Interviewer: How does a nanobody grip a surface where exposed methionine, valine and proline sit among charged side chains and open backbone groups? Our target is a thiamine-binding protein domain-containing protein from Basidiomycota.

Target: MSSSAAPVNLVSVNTAPDRAKKVIGAVIENVKDKYNIVHAGNTTTIEGVKPLLESIQPPPGILFCASMWTPEQQEEIQTIARETIPGIKTHGIPTGLQVQVGPDGIVKYLMERIDDIMAQE

Starting nanobody: QLQLVESGGGLVQAGGSLRLSCTASGSYDQTGWFRQGPGKEREFVAVINLGIGSTYYVDSVKGRFTISRDNAKNTLYLQMNSLKSEDTAVYYCAADADDDDDFSYWGKGTRVTVSS

Structure prediction before any mutation:
């Protein structure tokens, strides 16, 4: 069953791009019956967030901050995203969580929260 | 497969200091310290991201504990100062390996007892 809705572009902010692709790909596959999401890019730096968001068409609807960023860095990233694309949905994965639960644990964490994330205004 | 070995635990008087060590057999992206007090669930203490060098601490240890790393020795440290009885716990190091496995790695733990 394919979604009839247009895809929503998701970007990640993660210092490990291959790990991000794997984890987010697993989430996207697991929710494909409900959400049509494409992992459209990643930046490894905070200063890369704005140009990444501006380079992607259609403009991204979702940004995930990975767990290596401190809460202060996550707030900075999410502020840049909201200023660049008003209405973008953002989520910061709790700092240190991937160390605690591993990549499979992050997939489970995001599966538990995806409906709330997608319901943001 | 990543192996993590903690050391440096022991008995210390309140107000004292200890330094914990965790030596790793391989590489990882992010690493940190966790602890489990008597009758409590395991809780986060501190994390360091090796790529960006940022550190983060639970509020109860900020200003007292310092996480650091010696790259040459592949060893993670936790400097614990101004210890309190509530810091009594088994301390674990943990790491997210930089490839292949879908879970985190944990040491066996080192016991810290803070006496009044």
């Amino acid at each position: 069953m394919s979604s009839s809705a247009a895809p929503v572009n998701l970007v990640s902010v993660n210092t490990a791009p291959d790990r991000a692709k794997k984890v987010i790909g697993a989430v996207i596959e697991n929710v494909k019956d409900k959400y049509n999401i494409v992992h459209a890019g990643n930046t490894t730096t905070i200063e890369g967030v704005k140009p990444l968001l501006e380079s992607i068409q259609p403009p991204p609807g979702i940004l995930f901050c990975a767990s290596m960023w401190t809460p202060e860095q996550q707030e900075e990233i999410q502020t840049i995203a909201r200023e660049t694309i008003p209405g973008i949905k953002t989520h910061g994965i709790p700092t240190g969580l991937q160390v605690q639960v591993g990549p499979d644990g992050i997939v489970k964490y995001l599966m538990e929260r995806i409906d709330d994330i997608m319901a943001q205004e | 497969q990543l192996q993590l070995v903690e050391s440096g635990g022991g008995l210390v008087q309140a107000g004292g200091s200890l330094r914990l060590s965790c030596t790793a057999s391989g590489s990882y992206d992010q690493t940190g310290w966790f602890r489990q007090g008597p009758g409590k669930e395991r809780e986060f203490v501190a994390v360091i991201n090796l790529g960006i060098g940022s550190t983060y601490y639970v509020d109860s240890v900020k200003g007292r504990f310092t996480i650091s790393r010696d790259n040459a020795k592949n060893t993670l440290y936790l400097q614990m100062n101004s210890l309190k009885s509530e810091d009594t716990a088994v301390y674990y190091c943990a790491a997210d390996a930089d490839d292949d496995d879908d879970f985190s790695y944990w040491g066996k733990g080192t016991r810290v007892t803070v006496s009044s």

Designer: It must cover the nonpolar groups while giving polar ones partners to replace water. All structures and outcomes here are computed predictions, untested by experiment. Numbering is sequential along each chain, and each round alters the baseline, the best nanobody so far.

Interviewer: Evaluate D29->S, V47->W and D98->E: better binder, worse, or equivalent?

Designer: Predicted worse. Binder V47 rests on target G96. Tryptophan also reaches target M68, T95 and V99, but the backbone hydrogen bond to target D104 disappears, and binder positions 29 and 98 stop grazing target R19.

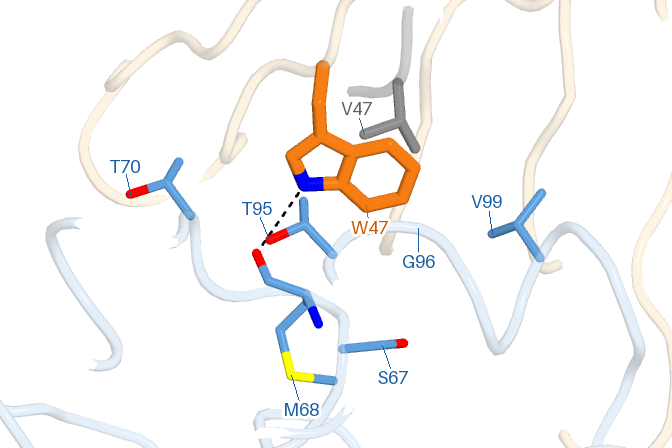
V47->W near target M68, T95, G96 and V99, with the old side chain gray, the new orange and the target blue. The close-ups each come from a single predicted structure, whose polar contacts are dashed; the text counts only contacts that most of the models share.

Interviewer: Could Q30->M with D102->F weaken the interaction?

Designer: Yes, the prediction is far weaker, with no reliable pose. In the baseline, binder Q30 covers target M68 and V99, and binder D102 pairs backbones with target D104. Disturbing either could be responsible.

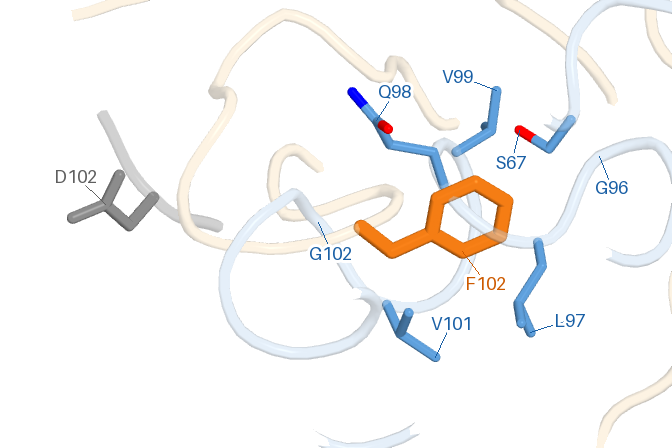
D102->F, overlaid on the earlier pose, near target Q98 and V99.

Interviewer: Characterise the effect of A94->M with F103->Y.

Designer: Strongly unfavourable in the prediction, which cannot place the nanobody convincingly. The original residues only brush target V99, G102 and P103, so contacts explain little.

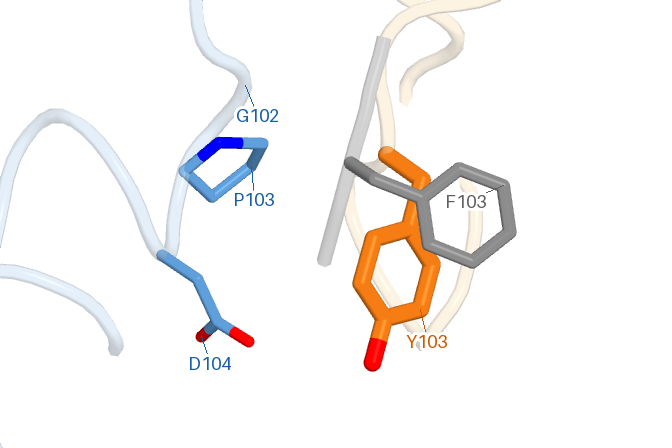
F103->Y, overlaid on the earlier pose, near target G102, P103 and D104.

Interviewer: Is T55->N, A94->D and D99->G better, worse, or equivalent?

Designer: Predicted far worse, without a dependable pose. All three originals touch the target lightly. Putting a charge beside target V99 may be costly, though that substitution is not isolated.

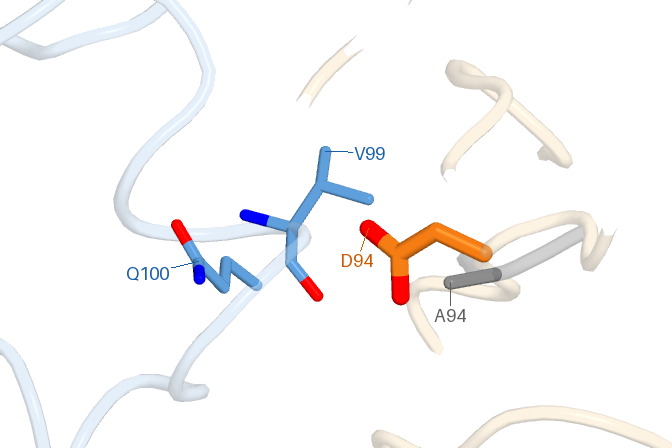
A94->D, overlaid on the earlier pose, near target V99 and Q100.

Interviewer: Could I52->V with T55->I weaken binding?

Designer: Yes, a large loss is expected, and the pose becomes uncertain. Binder I52 lies against target W69, while binder T55 grazes target T70. Valine may be too short, or the threonine may matter to the nanobody's own shape.

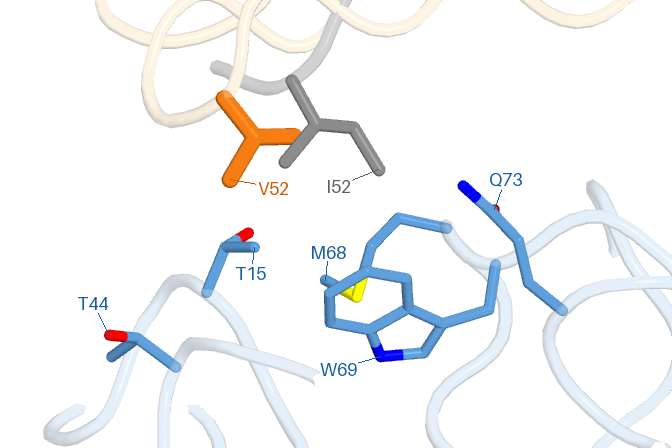
I52->V near target T15, M68 and W69.

Interviewer: What is the effect of T31->A with S104->T?

Designer: Unfavourable: predicted binding suffers. Binder position 31 skims target V99 either way. Binder S104 hydrogen-bonds to the backbone of target V99 and Q100, whereas threonine bonds to target Q98, V99 and G102. The neighbouring backbone pairing with target D104 is lost, perhaps outweighing that gain.

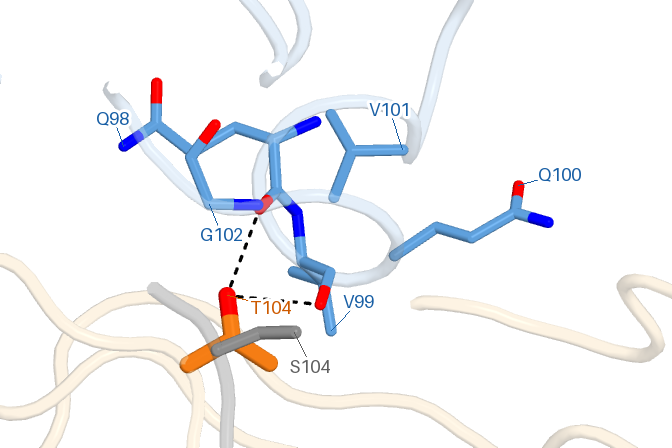
S104->T beside target Q98 through G102.

Interviewer: Evaluate T31->W, I52->L and D102->Y.

Designer: A worse binder, as modelled. The leucine covers target T15, M68 and W69, and the tyrosine trades target D104 for the stretch around V99. However, the pose shifts, the tryptophan finds no stable partner, and binder Q30 leaves target M68 and V99.

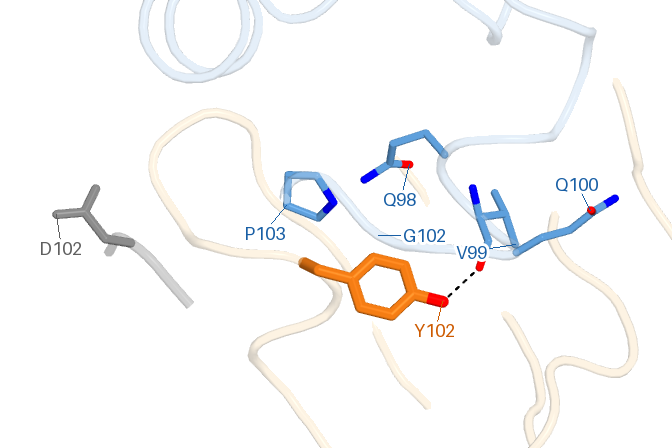
D102->Y near target Q98, V99 and P103, with the old binder overlaid on the new pose.

Interviewer: Could S54->K with D100->R weaken the interaction?

Designer: Yes, predicted binding falls sharply, and no trustworthy pose emerges. The serine only skirts target M68, T70 and Q73, and the aspartate target K22. Arginine might repel that lysine, but this is inference.

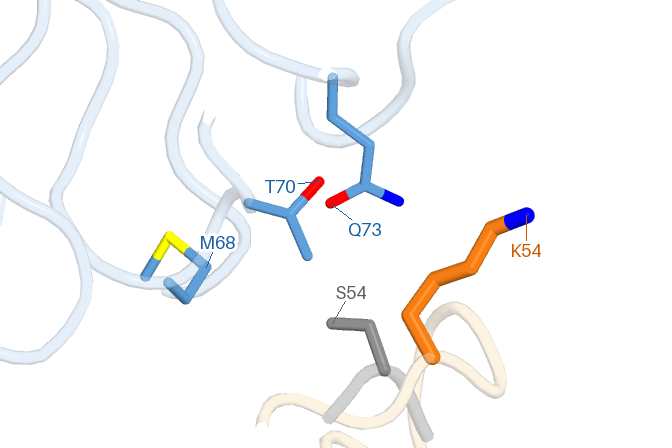
S54->K near target M68, T70 and Q73.

Interviewer: Characterise D100->G with D101->M.

Designer: Neutral: expected binding is about unchanged. The glycine backbone bonds to target K22 and the methionine makes only glancing contact, while binder A97 loses its bond to target R19. Neither acid seems essential. The starting design remains the baseline.

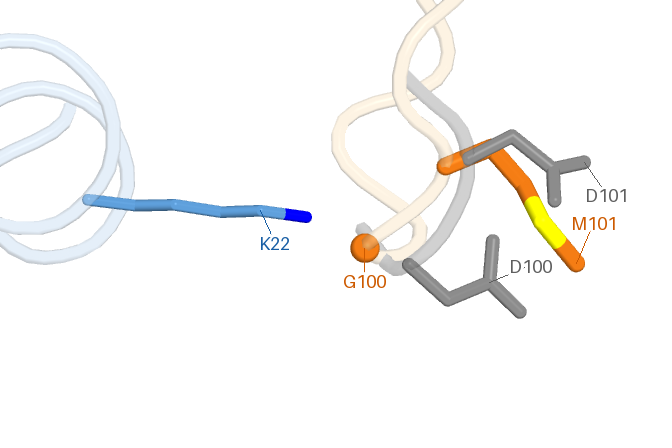
D100->G and D101->M near target K22.

Interviewer: D102->G with F103->K: better, worse, or equivalent?

Designer: Predicted better, and both enter the baseline. Binder D102 holds a negative charge close to target D104. Glycine keeps their backbone hydrogen bond without that charge, plausibly relieving repulsion. The lysine, like the phenylalanine, hardly meets the target, and binder D98 gains a salt bridge to target R19. Either substitution may contribute.

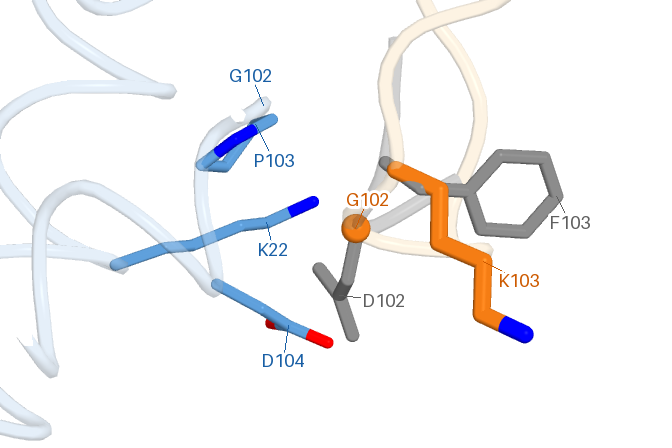
D102->G and F103->K near target K22, P103 and D104.

Interviewer: Could T31->A, D96->V and G102->N weaken binding?

Designer: Unlikely; they are predicted to strengthen it, and all are kept. Binder D96 has a salt bridge to target R19 and a hydrogen bond to target Q98. Valine gives these up and nestles among target R19, Q98, V99 and P103, a reminder that arginine and glutamine offer carbon surface too. The asparagine retains the backbone pairing and adds uncharged contact with target D104, while binder position 31 stays marginal.

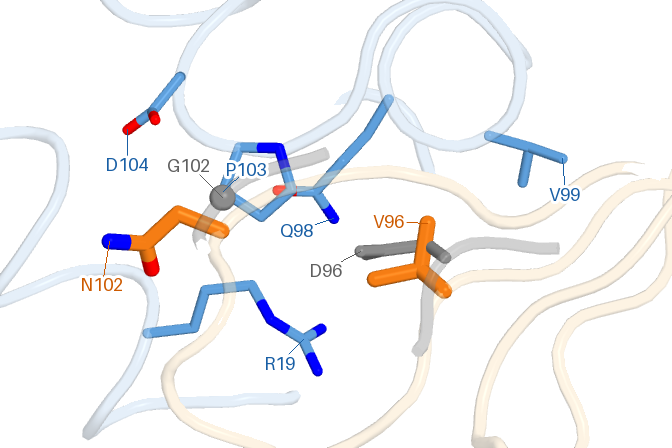
D96->V and G102->N among target R19, Q98, V99, P103 and D104.

Interviewer: Characterise the effect of N49->S with G51->V.

Designer: Favourable: computed binding improves, and both carry forward. Serine surrenders the asparagine's hydrogen bond to target T15 and most of its contact with target M68. Valine now covers that threonine, where glycine has no lasting contact, and binder I52 settles against the methionine. This patch appears to suit nonpolar cover.

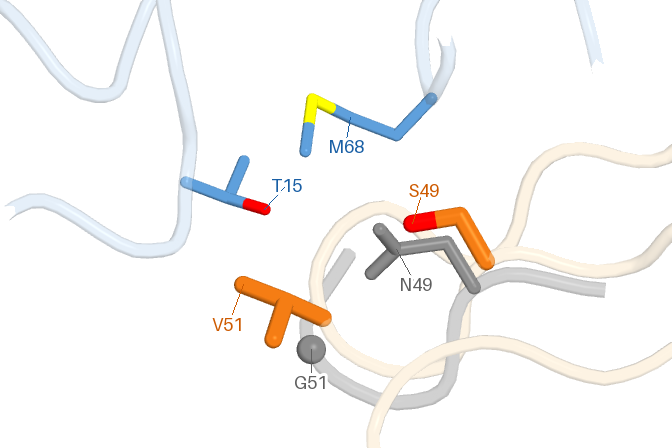
N49->S and G51->V near target T15 and M68.

Interviewer: Evaluate A31->L with A94->L.

Designer: Far worse, by prediction. Both alanines graze target V99. Binder L94 presses against it, but L31 loses touch, and contacts with target M68, G96 and R19 drop away elsewhere. The added bulk may prevent close seating.

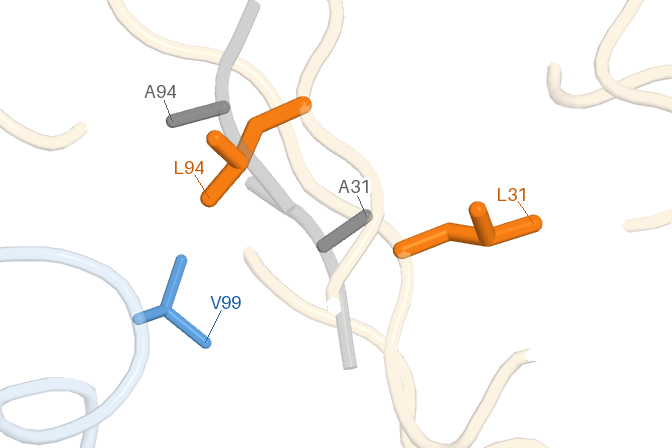
A31->L and A94->L near target V99.

Interviewer: Could S49->N, D101->Y and N102->G weaken the interaction?

Designer: Unlikely; it is expected to stay similar, so the baseline stands. The tyrosine turns a faint contact into packing on target P103 and a hydrogen bond to target D104. The glycine's backbone bonds to target Q98 instead of D104, the asparagine adds little, and binder V96 loses some packing. Gains and losses seem to cancel.

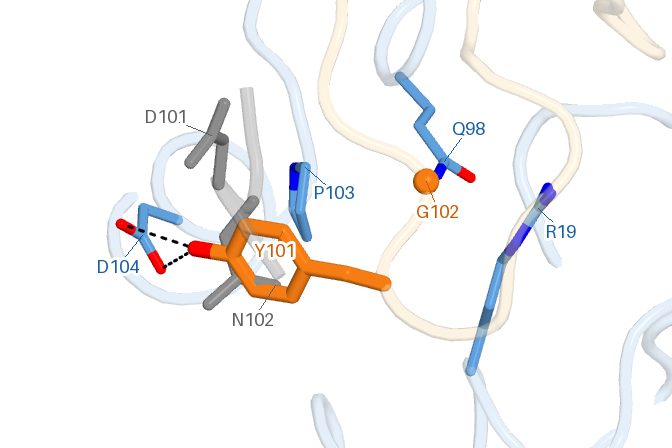
D101->Y and N102->G near target Q98, P103 and D104, with the old binder overlaid on the new pose.

Interviewer: How do Q30->M and K103->W affect binding?

Designer: Very unfavourably in the prediction, leaving no credible pose. Binder Q30 normally covers target M68 and V99, while K103 is peripheral. Both variants carrying binder M30 fare this way, but each also introduces an aromatic residue, so the cause is unresolved.

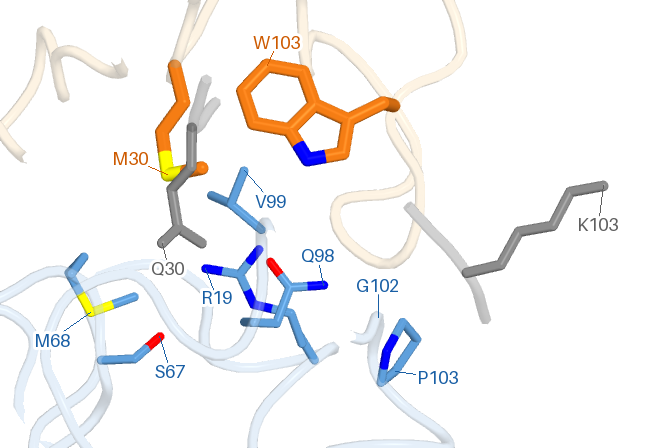
Q30->M and K103->W near target M68, V99 and P103.

Interviewer: V96->Q with S104->I: better, worse, or equivalent?

Designer: Predicted far worse. Glutamine hydrogen-bonds to target R19 but abandons the valine's contacts with target V99 and P103. Isoleucine still touches target V99, yet lacks the serine's hydroxyl for bonding to its backbone. The pairing with target D104 goes too.

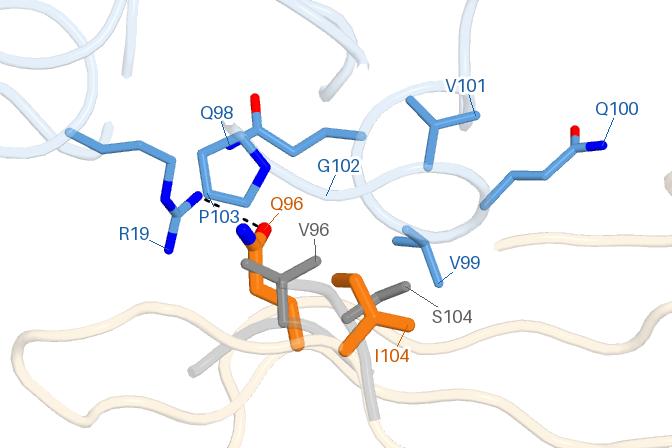
V96->Q and S104->I near target R19, Q98, V99 and P103.

Interviewer: Could V51->Q, N102->H and S104->N weaken binding?

Designer: Unlikely; modelled binding is similar, and the baseline stays. Glutamine still covers target T15, histidine keeps the backbone pairing with target D104, and asparagine still bonds to the backbone of target V99. Preserving those roles may explain the tolerance. Binder D101 gains salt bridges to target R19 and K22, with no net benefit.

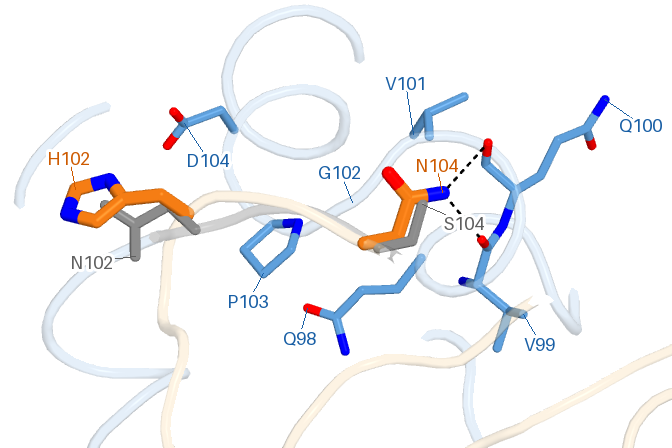
N102->H and S104->N beside target Q98 through D104.

Interviewer: Characterise A31->L with V47->S.

Designer: Unfavourable: predicted binding suffers greatly. Serine scarcely reaches target G96, where valine sits snugly, and binder I52 loses target T15. The leucine, like alanine, only brushes target V99. Lost packing, added bulk or both could be responsible.

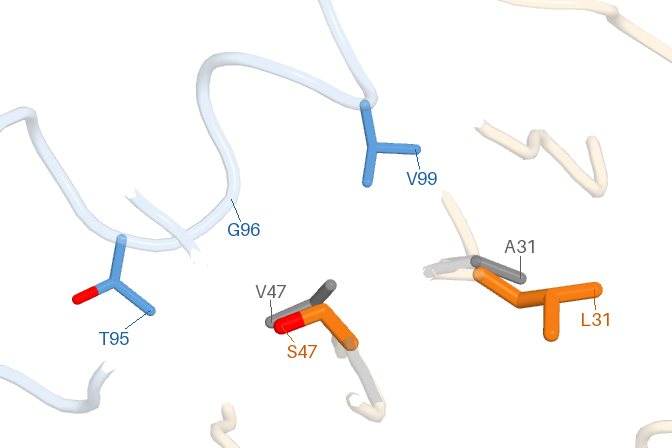
A31->L and V47->S near target T95, G96 and V99.

Interviewer: Which design ranks highest overall?

Designer: The one carrying T31->A, N49->S, G51->V, D96->V, D102->N and F103->K. It is predicted to bind far better than the start, with a confidently modelled interface.

Its sequence: QLQLVESGGGLVQAGGSLRLSCTASGSYDQAGWFRQGPGKEREFVAVISLVIGSTYYVDSVKGRFTISRDNAKNTLYLQMNSLKSEDTAVYYCAAVADDDDNKSYWGKGTRVTVSS

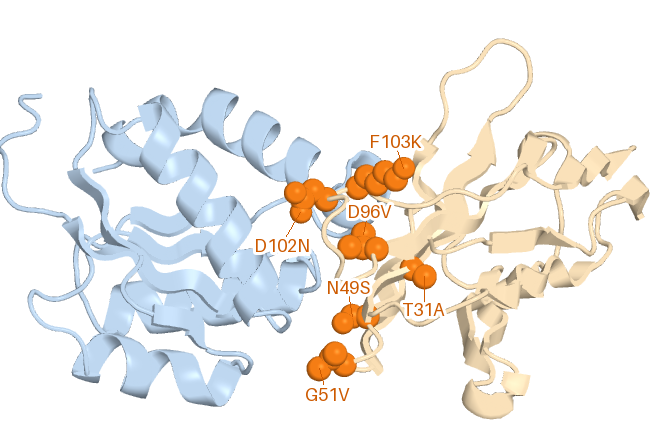
The final complex, with the target pale blue, the binder pale orange and side chains that differ from the start as orange spheres.

Interviewer: What does this target want from a binder?

Designer: The predictions favour close, mostly nonpolar cover. Binder V51 and I52 cover the target's T15, M68 and W69 patch, binder V47 meets target G96, and binder V96 fits among target R19, Q98, V99 and P103. Binder Q30 spans target M68 and V99. The binder's aromatic F34 and W106 lie against target Q100, and its Y56 against target P71 and T95.

They also favour hydrogen bonds to the target's backbone, from an uncharged residue such as asparagine, glycine or histidine at binder position 102, and from serine or asparagine at 104.

Because substitutions come in groups, the cautions are tentative. On the binder, avoid an acid, phenylalanine or tyrosine at 102, bulk at 31, anything larger than alanine at 94, threonine or isoleucine at 104, and replacing Q30, V47 or T55. Extra local contact is a poor guide when the rest of the interface loosens.